Target: NIPSNAP domain-containing protein, from Geomicrobium: MQIFMEYKVHDDYVVDYERLMPHIKEAMKQFNVRNYRAYKAFDQPNLFVEMFEVTNQQEYEYVKSSRRDENEPVFGKLAPLITKPLANMNCWAFIEQMENN

Starting antibody, heavy-chain and light-chain variable domains: VH: QVQLVQSGAEVKKPGSSVKVSCKASGGTTNSIHVGWVRQAPGQGLEWMGVIHLLFDTADYPQRFQGRVTITADESTATAYMELRSLRSDDTAVYYCARFPIDQRTGEKNWYWGQGTLVTVSS VL: DIQMTQSPSSLSASVGDRVTITCRASDMNVKSVNWYQHKPGEAPKLLIYSSSKLQTGVPSRFSGSGSGTDFTLTINNLQPEDFATYYCQQRYGTTYSFGGGTKVEIK

A model of the two together, with the target as the first chain:
């Protein structure tokens, strides 16, 4: 399953976010995820996406609940930086479409 | 409302140091920055630096590098600014500020302390 | 460090006047400024944030605008309580800097 996590950072806190991201990347290693990458949107200021793969729905729900938890030591530090409540951070899971014959 | 209360006025000799405190009260905000500003007599406002509370890291303008240390103790909601190697031209009123963003509305606020007069004289 | 060049340094005006204060950033990455009013013996008061947004509780006779690296504070219908020193301030990156100030005095 391909996962997208999307959020917008306040202009005022971009430096704080840039300092936080290496810690988020390290903390993501606690999960069974593959091909983790973080992106800055080309067309929209301060919009960021983290993309990675998980094997199944249980893994997705575990990562999602941890990322949306303000009490997490690293992931919770994102809460004051973004423009919506962390519990409402956009998280989507996609399954690859198969081509028709 | 957030209120910032600073320590009292101080009289110092050249070459010494001063440490001004700034305590937040009245409902702590989601503020993750504490800034320090000073104003010498007859002069404008001068930025001294900011502490970023998530990792307790501070940034200072070039002219204060090496002379200023800004720290915080979030268990007491208190920030500190220490200025070392004081000179007579460091005589000023020193202000702290917190500038939170409201999580629900996006409104930007800036709260100032009452100011602390530091006088440097022989 | 980013320089904020503010003009004029002082001006004299009468109650009811329209006054305009300008501020120019030395760095093109400065996209917005805040404007403050400062009176002796008081802490500075935020008037305008993000160049043009009026802070809660500030009278609508205050307005702000910006184009490129040039920013403007306008006070319409100047009132007796508006005699003060005004500062622009930028918050790009880790460096926050103030303009030199504009003292508005009664004529």
């Amino acid at each position: 399953m391909q996962i997208f996590m999307e959020y917008k950072v306040h202009d005022d806190y971009v430096v704080d976010y840039e300092r936080l991201m290496p810690h988020i990347k390290e903390a993501m290693k606690q999960f069974n995820v593959r091909n983790y990458r973080a992106y800055k949107a080309f067309d929209q200021p301060n919009l960021f996406v983290e993309m990675f793969e998980v094997t199944n729905q249980q893994e997705y729900e575990y990562v999602k609940s941890s990322r949306r938890d303000e009490n997490e030591p690293v992931f919770g530090k994102l809460a004051p930086l973004i423009t919506k409540p962390l519990a409402n951070m956009n998280c989507w899971a996609f399954i690859e479409q198969m081509e028709n014959n | 409302q957030v209120q910032l209360v600073q320590s009292g006025a101080e009289v110092k000799k050249p070459g010494s140091s001063v440490k001004v405190s700034c305590k937040a009260s009245g409902g702590t905000t989601n503020s993750i920055h504490v800034g320090w500003v000073r104003q010498a007599p007859g002069q404008g406002l001068e930025w001294m630096g900011v502490i970023h509370l998530l990792f307790d890291t501070a940034d200072y303008p070039q002219r204060f590098q090496g002379r200023v240390t800004i720290t915080a103790d979030e268990s007491t909601a208190t920030a500190y600014m220490e200025l070392r190697s004081l000179r007579s031209d460091d005589t000023a009123v020193y202000y702290c500020a917190r500038f939170p963003i409201d999580q629900r509305t996006g409104e930007k606020n800036w709260y100032w302390g009452q100011g602390t007069l530091v006088t440097v004289s022989s | 460090d980013i320089q904020m060049t503010q003009s004029p340094s002082s001006l004299s005006a009468s109650v009811g006047d329209r006054v305009t204060i300008t501020c120019r950033a030395s760095d093109m990455n400065v996209k917005s400024v805040n404007w403050y009013q400062h009176k002796p013996g008081e802490a500075p008061k935020l008037l305008i944030y993000s160049s043009s947004k009026l802070q809660t509780g500030v009278p609508s006779r205050f307005s702000g605008s910006g184009s490129g690296t040039d920013f403007t504070l306008t006070i319409n219908n100047l009132q007796p309580e508006d005699f003060a020193t005004y500062y622009c301030q930028q918050r790009y990156g880790t460096t926050y800097s103030f303009g030199g100030g504009t003292k508005v005095e009664i004529k």

Nothing here has been tested at the bench: the structures are computed, and each effect is a call made from how a structure prediction model scores the interface. Residues are numbered sequentially along each chain. The starting antibody is the first parent, and a variant replaces the parent only if it is predicted to bind better.

What happens when heavy-chain I32V + D59L + F99G + I101D go into the parent together?

Result: the variant is predicted to weaken binding severely, and the parent stays. In the parent, I32 (CDR-H1) lies against target Y13 and P80, D59 (CDR-H2) forms a salt bridge with target R19, and I101 (CDR-H3) covers target H10, D12 and Y13. F99 only grazes Y13. The variant cannot be placed reliably on the target, so its new contacts are unknown. One likely factor is charge: D59L gives up the partner of R19, while I101D brings an acid towards D12.

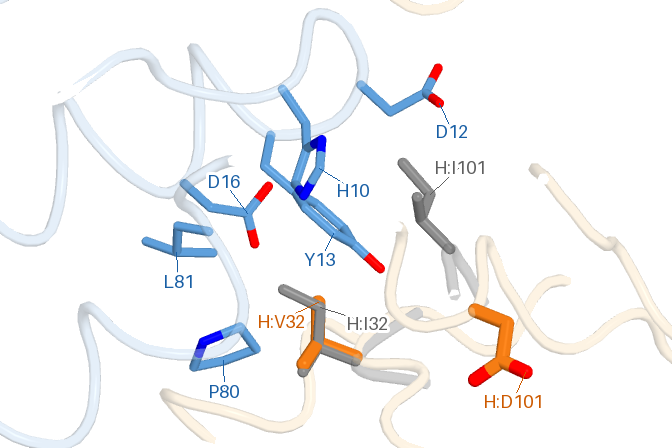
Heavy-chain I32V and I101D near target H10, D12, Y13, D16, P80 and L81, with the old side chains gray, the new ones orange and the target's residues blue. These views use one predicted model apiece and draw its polar contacts as dashes; only those that persist from model to model count as bonds in the text.

How does the parent respond to heavy-chain H33R + L54Q + F99S with light-chain R91Y?

Result: predicted affinity is far lower, so the parent is unchanged. Heavy-chain H33 (CDR-H1) packs on target Y13 and D16 and hydrogen-bonds to D16. L54 (CDR-H2) rests on target K77 and L81, and its backbone hydrogen-bonds to K77. Light-chain R91 (CDR-L3) pairs with target D12. The model gives no trustworthy placement for the variant. Neutral tyrosine cannot replace the charge pairing of R91, which may contribute, but the four effects cannot be separated.

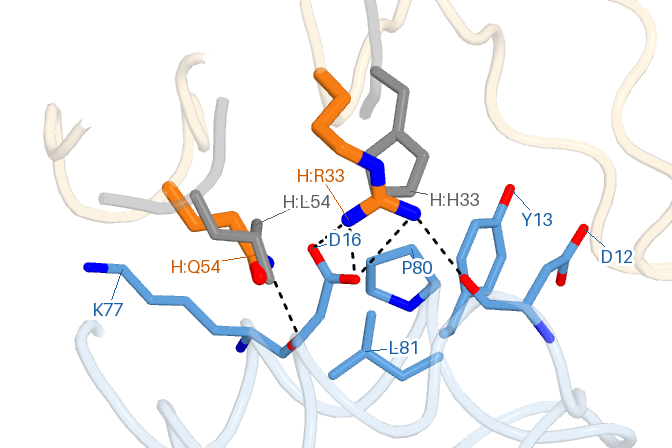
Heavy-chain H33R and L54Q near target D12, Y13, D16, K77, P80 and L81.

What does heavy-chain I32S do on its own?

Result: this single substitution is expected to reduce affinity greatly, and the parent is kept. I32 packs on target Y13 and P80; with serine there, the model no longer settles on a dependable binding pose. The probable reason is that serine is too small and polar to replace isoleucine's hydrophobic contact.

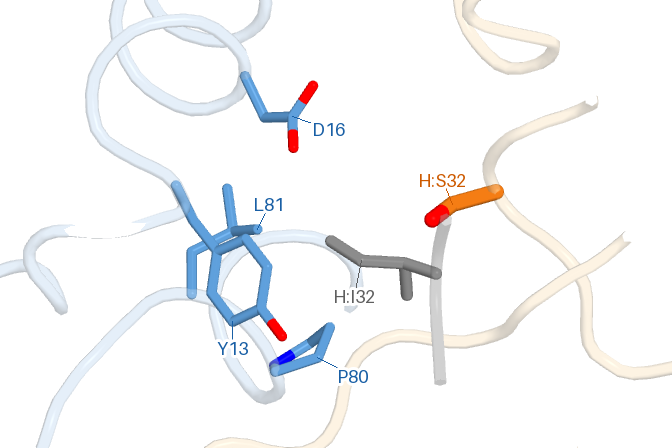
Heavy-chain I32S near target Y13, D16, P80 and L81.

Can the heavy chain take L54S + F55K + I101T + K108L?

Result: binding is predicted to weaken drastically, and the parent carries on. L54 and F55 (CDR-H2) form a hydrophobic pair, with L54 on target K77 and L81 and F55 on L20, H23 and K77. I101 covers H10, D12 and Y13, while K108 (CDR-H3) makes a salt bridge with D12. No pose of the variant is certain enough to read. F55K plausibly hurts by setting a positive charge beside K77, though the blame may be shared.

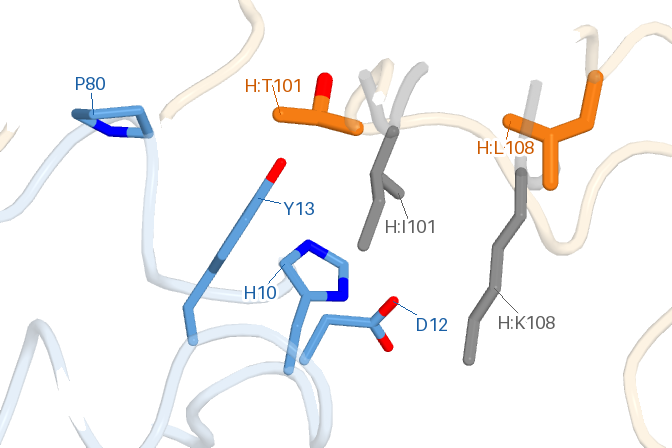
Heavy-chain I101T and K108L near target H10, D12, Y13 and P80, with the variant laid onto the earlier design's pose.

What follows from heavy-chain I32Y + F99L + P100N + K108L?

Result: predicted affinity is lower, a plain loss, and the parent remains. Y32 still packs on target Y13 and P80, and its backbone now hydrogen-bonds to Y13, as does the backbone of N30. L99 gains contact with D12 and Y13, whereas N100 touches nothing steadily. L108 still packs on D12 but has lost the salt bridge. Elsewhere, H52 loses its hydrogen bond to D16, L54 its backbone bond to K77, and F55 its packing on K77. The lost charge pairing at D12 may outweigh the new contacts.

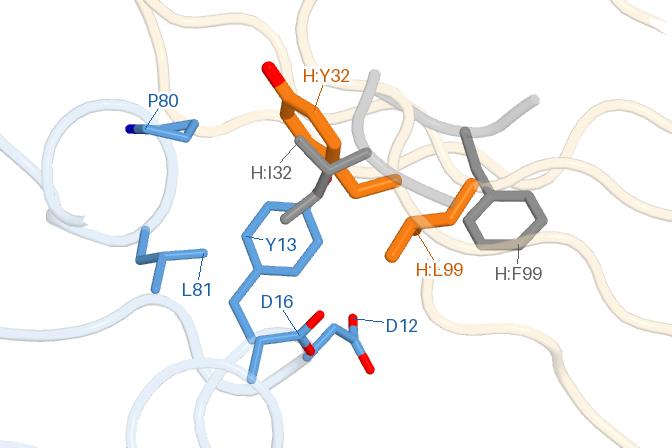
Heavy-chain I32Y and F99L near target D12, Y13, D16, P80 and L81.

How do heavy-chain N30R + I32L + D59E + F99W fare as a set?

Result: the variant is expected to reduce affinity by a wide margin, so nothing is carried forward. In the parent, N30 (CDR-H1) has no steady contact, I32 packs on target Y13 and P80, D59 pairs with R19, and F99 grazes Y13. The variant's pose is too uncertain to interpret. I32L and D59E are both mild changes that keep the chemical character of the side chain, and the known contacts do not explain so large a loss.

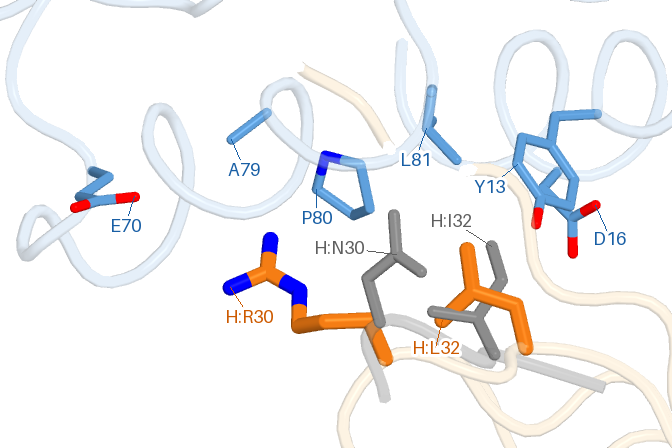
Heavy-chain I32L and N30R near target Y13, D16, E70, A79, P80 and L81.

What do heavy-chain L54P + I101L and light-chain R91H + T94S do in combination?

Result: binding is predicted to become much weaker, and the parent holds. L54 lies on target K77 and L81, I101 on H10, D12 and Y13, and light-chain T94 (CDR-L3) on V15. Light-chain R91 pairs with D12. The model is unsure where the variant sits. Histidine is usually less positively charged than arginine, so R91H may weaken the attraction to D12, but no substitution is isolated here.

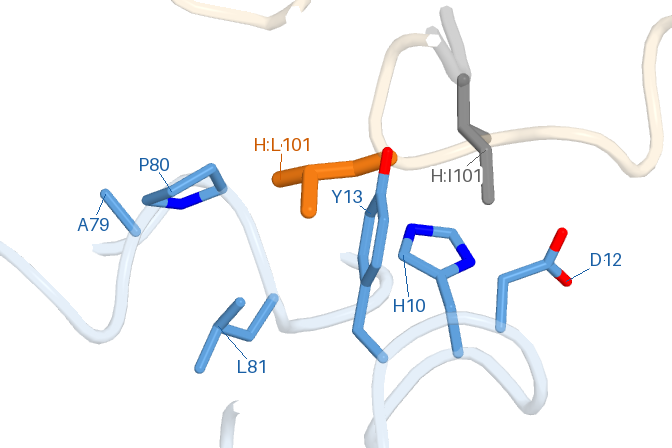
Heavy-chain I101L near target H10, D12, Y13, A79, P80 and L81, with the variant laid onto the earlier design's pose.

What changes with heavy-chain H52R alone?

Result: predicted affinity is much higher, and H52R is carried forward in the new parent. H52 (CDR-H2) makes a hydrogen bond to target D16. R52 replaces it with a salt bridge to D16 and also packs on V15 and D16. It does sit near the like-charged R19, but the attraction to D16 probably more than compensates.

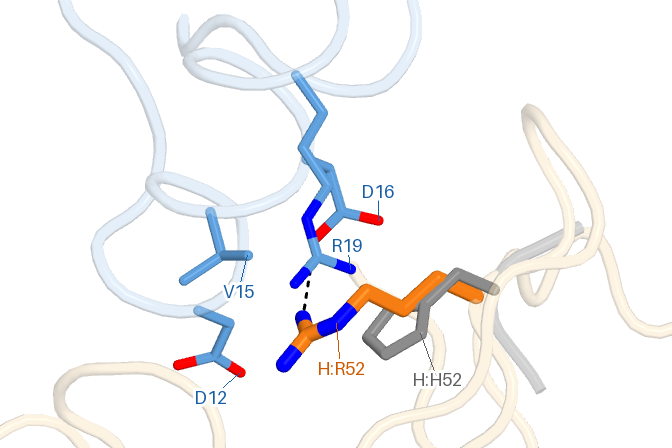
Heavy-chain H52R near target D12, V15, D16 and R19.

With R52 now in the parent, what do heavy-chain F55S + T57D + I101K + Q103M do?

Result: the variant is predicted to weaken binding heavily, and the R52 parent stays. S55 reaches only target R19, where F55 covered L20, H23 and K77. D57 (CDR-H2) exchanges T57's hydrogen bond to R19 for a salt bridge. K101 leaves H10, D12 and Y13 for P80, and M103 (CDR-H3) packs on Y13, where Q103 had only slight contacts around P80. Small, polar serine is a poor stand-in for phenylalanine's hydrophobic surface, which may cost more than the new salt bridge returns.

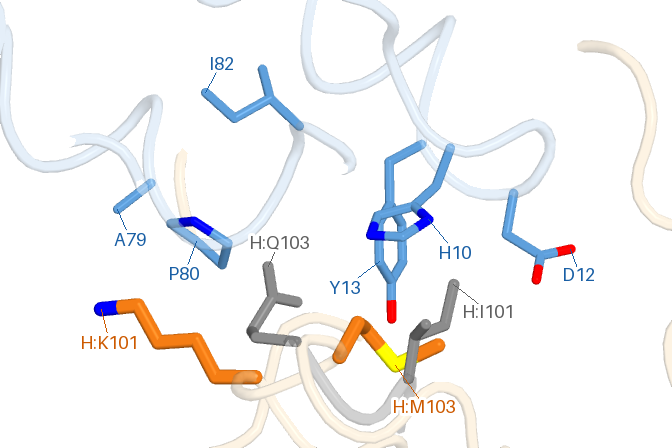
Heavy-chain Q103M and I101K near target H10, D12, Y13, A79, P80 and I82.

What is the effect of heavy-chain I101F by itself?

Result: it is expected to reduce affinity, a plain loss, and the parent is retained. F101 keeps its packing on target H10 and Y13 and adds T83, but gives up D12. K108 gains packing on H10. The larger aromatic ring may simply fit this spot less well than isoleucine.

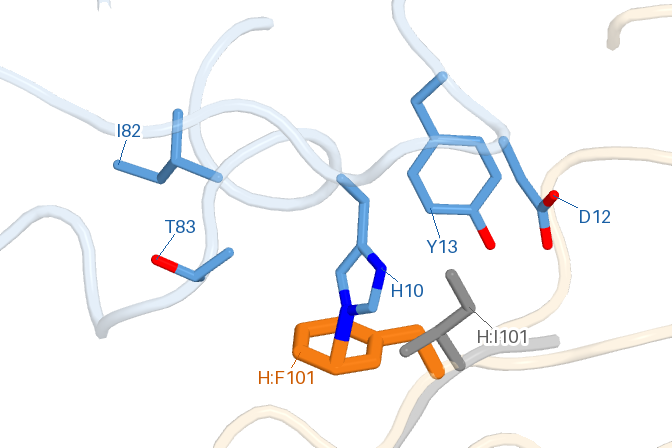
Heavy-chain I101F near target H10, D12, Y13, I82 and T83.

How does the parent take heavy-chain L54F with light-chain S32E + S50A + G93R?

Result: predicted affinity drops steeply, and the parent is untouched. Heavy-chain L54 packs on target K77 and L81. Light-chain S32 (CDR-L1) hydrogen-bonds to D11, S50 (CDR-L2) has no steady contact, and G93 (CDR-L3) only brushes V15. The variant yields no pose worth reading closely. S32E could be harmful because it brings a negative charge towards D11, but the other three are not cleared.

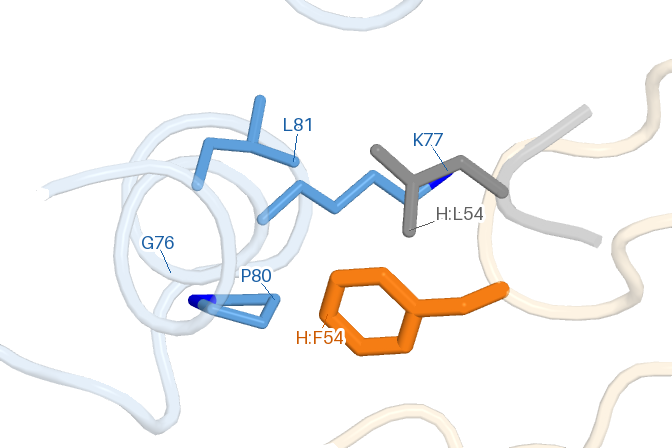
Heavy-chain L54F near target G76, K77, P80 and L81.

What does heavy-chain G106N bring when made alone?

Result: predicted binding is essentially unchanged, so the parent is not replaced. G106 (CDR-H3) makes no steady contact. N106 packs on target H10 and T83, and its side chain hydrogen-bonds to H10 and to the backbone of T83. The contacts do not explain why these additions bring no predicted gain.

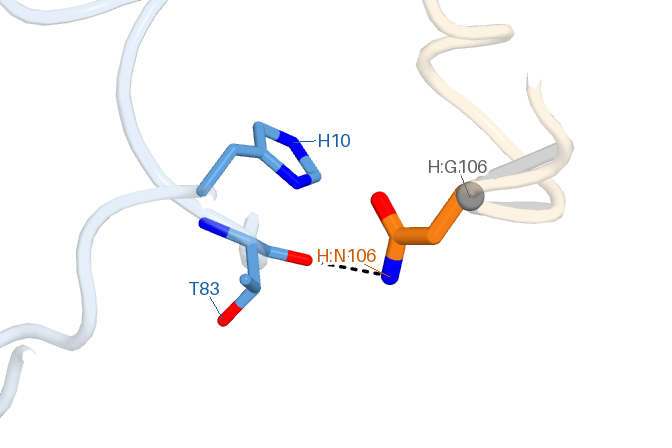
Heavy-chain G106N near target H10 and T83.

And heavy-chain P100I + I101V + Q103H with light-chain T94M?

Result: binding is predicted to weaken, plainly though not drastically, and the parent stays. H103 packs on target P80, and its side chain hydrogen-bonds to the P80 backbone. V101 keeps Y13 but loses H10 and D12. I100 has no steady contact, and light-chain M94 touches V15 and R19 as lightly as T94 did. Valine's smaller side chain may account for the lost coverage, though the set is not separated.

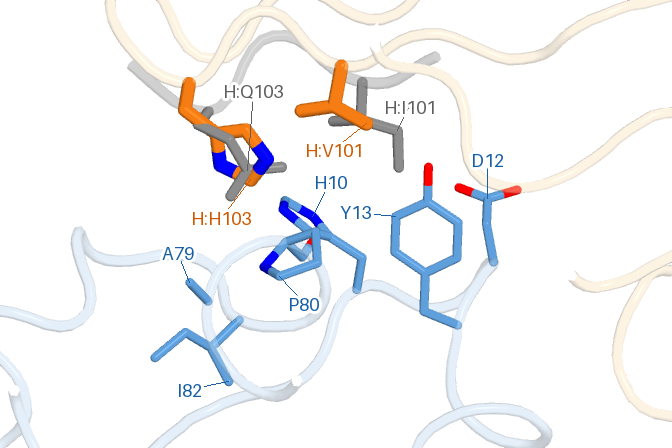
Heavy-chain Q103H and I101V near target H10, D12, Y13, A79, P80 and I82.

What does heavy-chain I32R do as a single substitution?

Result: predicted affinity is lower, a plain loss, and the parent remains. R32 packs on target Y13 and also on P80, yet L54 loses its packing on L81. A charged side chain is probably a poorer match than isoleucine for this largely hydrophobic patch.

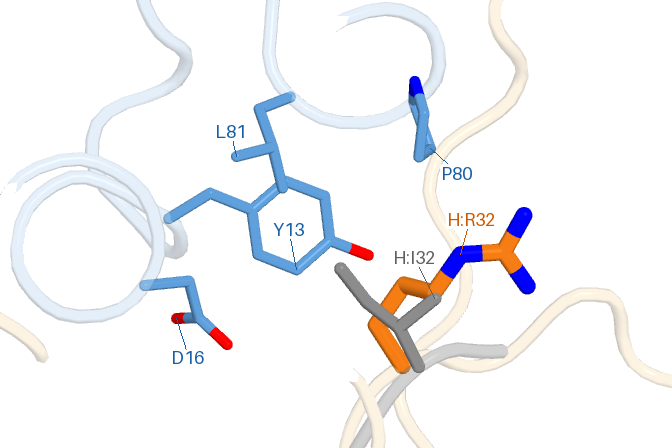
Heavy-chain I32R near target Y13, D16, P80 and L81.

What do heavy-chain I32L + T57I + Q103R + G106N do together?

Result: the variant is predicted to strengthen binding, a plain gain, and all four substitutions join R52 in the new parent. L32 packs on target Y13 and P80. I57 packs on R19 in place of T57's hydrogen bond, and F55 now touches R19 too. R103 forms a salt bridge with E70 and packs on A79 and P80. N106 packs on H10 and T83, with its side chain hydrogen-bonded to the T83 backbone. Light-chain R91 loses its packing on D12. The new charge pairing at E70 is a plausible contributor, but the gain belongs to the set.

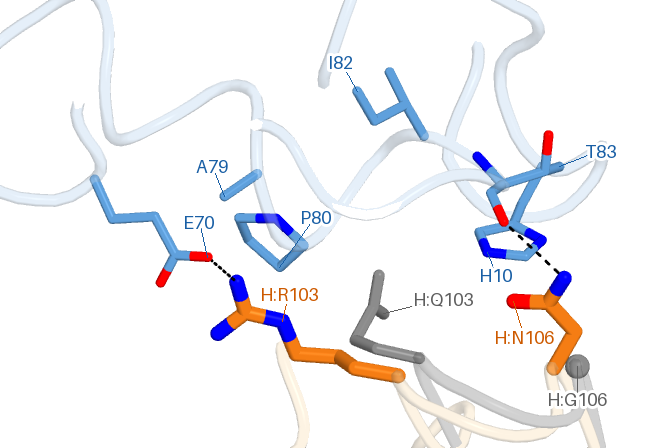
Heavy-chain Q103R and G106N near target H10, E70, A79, P80, I82 and T83.

The best design overall carries heavy-chain I32L + H52R + T57I + Q103R + G106N, and its predicted affinity is far higher than the starting antibody's: VH: QVQLVQSGAEVKKPGSSVKVSCKASGGTTNSLHVGWVRQAPGQGLEWMGVIRLLFDIADYPQRFQGRVTITADESTATAYMELRSLRSDDTAVYYCARFPIDRRTNEKNWYWGQGTLVTVSS VL: DIQMTQSPSSLSASVGDRVTITCRASDMNVKSVNWYQHKPGEAPKLLIYSSSKLQTGVPSRFSGSGSGTDFTLTINNLQPEDFATYYCQQRYGTTYSFGGGTKVEIK

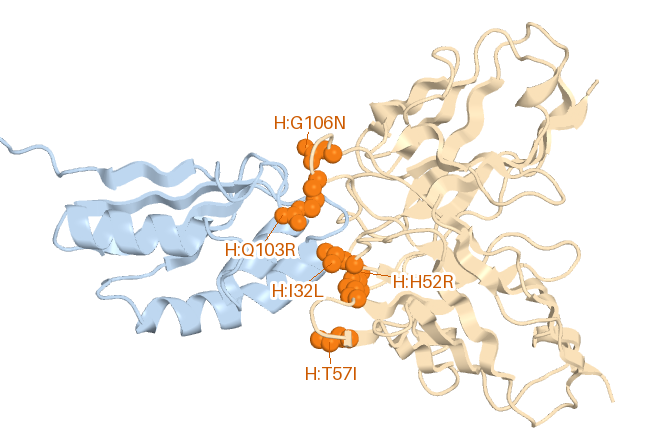
The whole final complex, with the target pale blue, the antibody pale orange, and the side chains that differ from the start shown as orange spheres.

What does this target want from a binder? The predictions favor positive charge facing its acids. The clearest case is heavy-chain R52 against D16, a large gain from one substitution. R103 against E70 arrives within a winning set. Heavy-chain K108 and light-chain R91 both pair with D12, and every variant that replaces either is predicted to bind worse, though always in company.

Around target Y13 and P80, heavy-chain position 32 favors a mid-sized hydrophobic side chain. Serine and arginine each lose alone; leucine appears in one losing set and one winning set, so its own effect is open. At 101 isoleucine is favored: phenylalanine loses alone, and the other replacements lose in mixed sets. Heavy-chain L54 and F55 look worth keeping as hydrophobic anchors, again on mixed evidence.

At target R19, D59 offers a matching negative charge, and both sets that change it lose, even the one that keeps an acid. Position 57 accepts isoleucine in the winning set, while aspartate sits in a losing one despite its salt bridge. N106 is neutral alone. The predictions advise against small polar side chains at the hydrophobic positions and, more tentatively, against acids near D11 and D12. They also warn that an added contact does not guarantee a gain.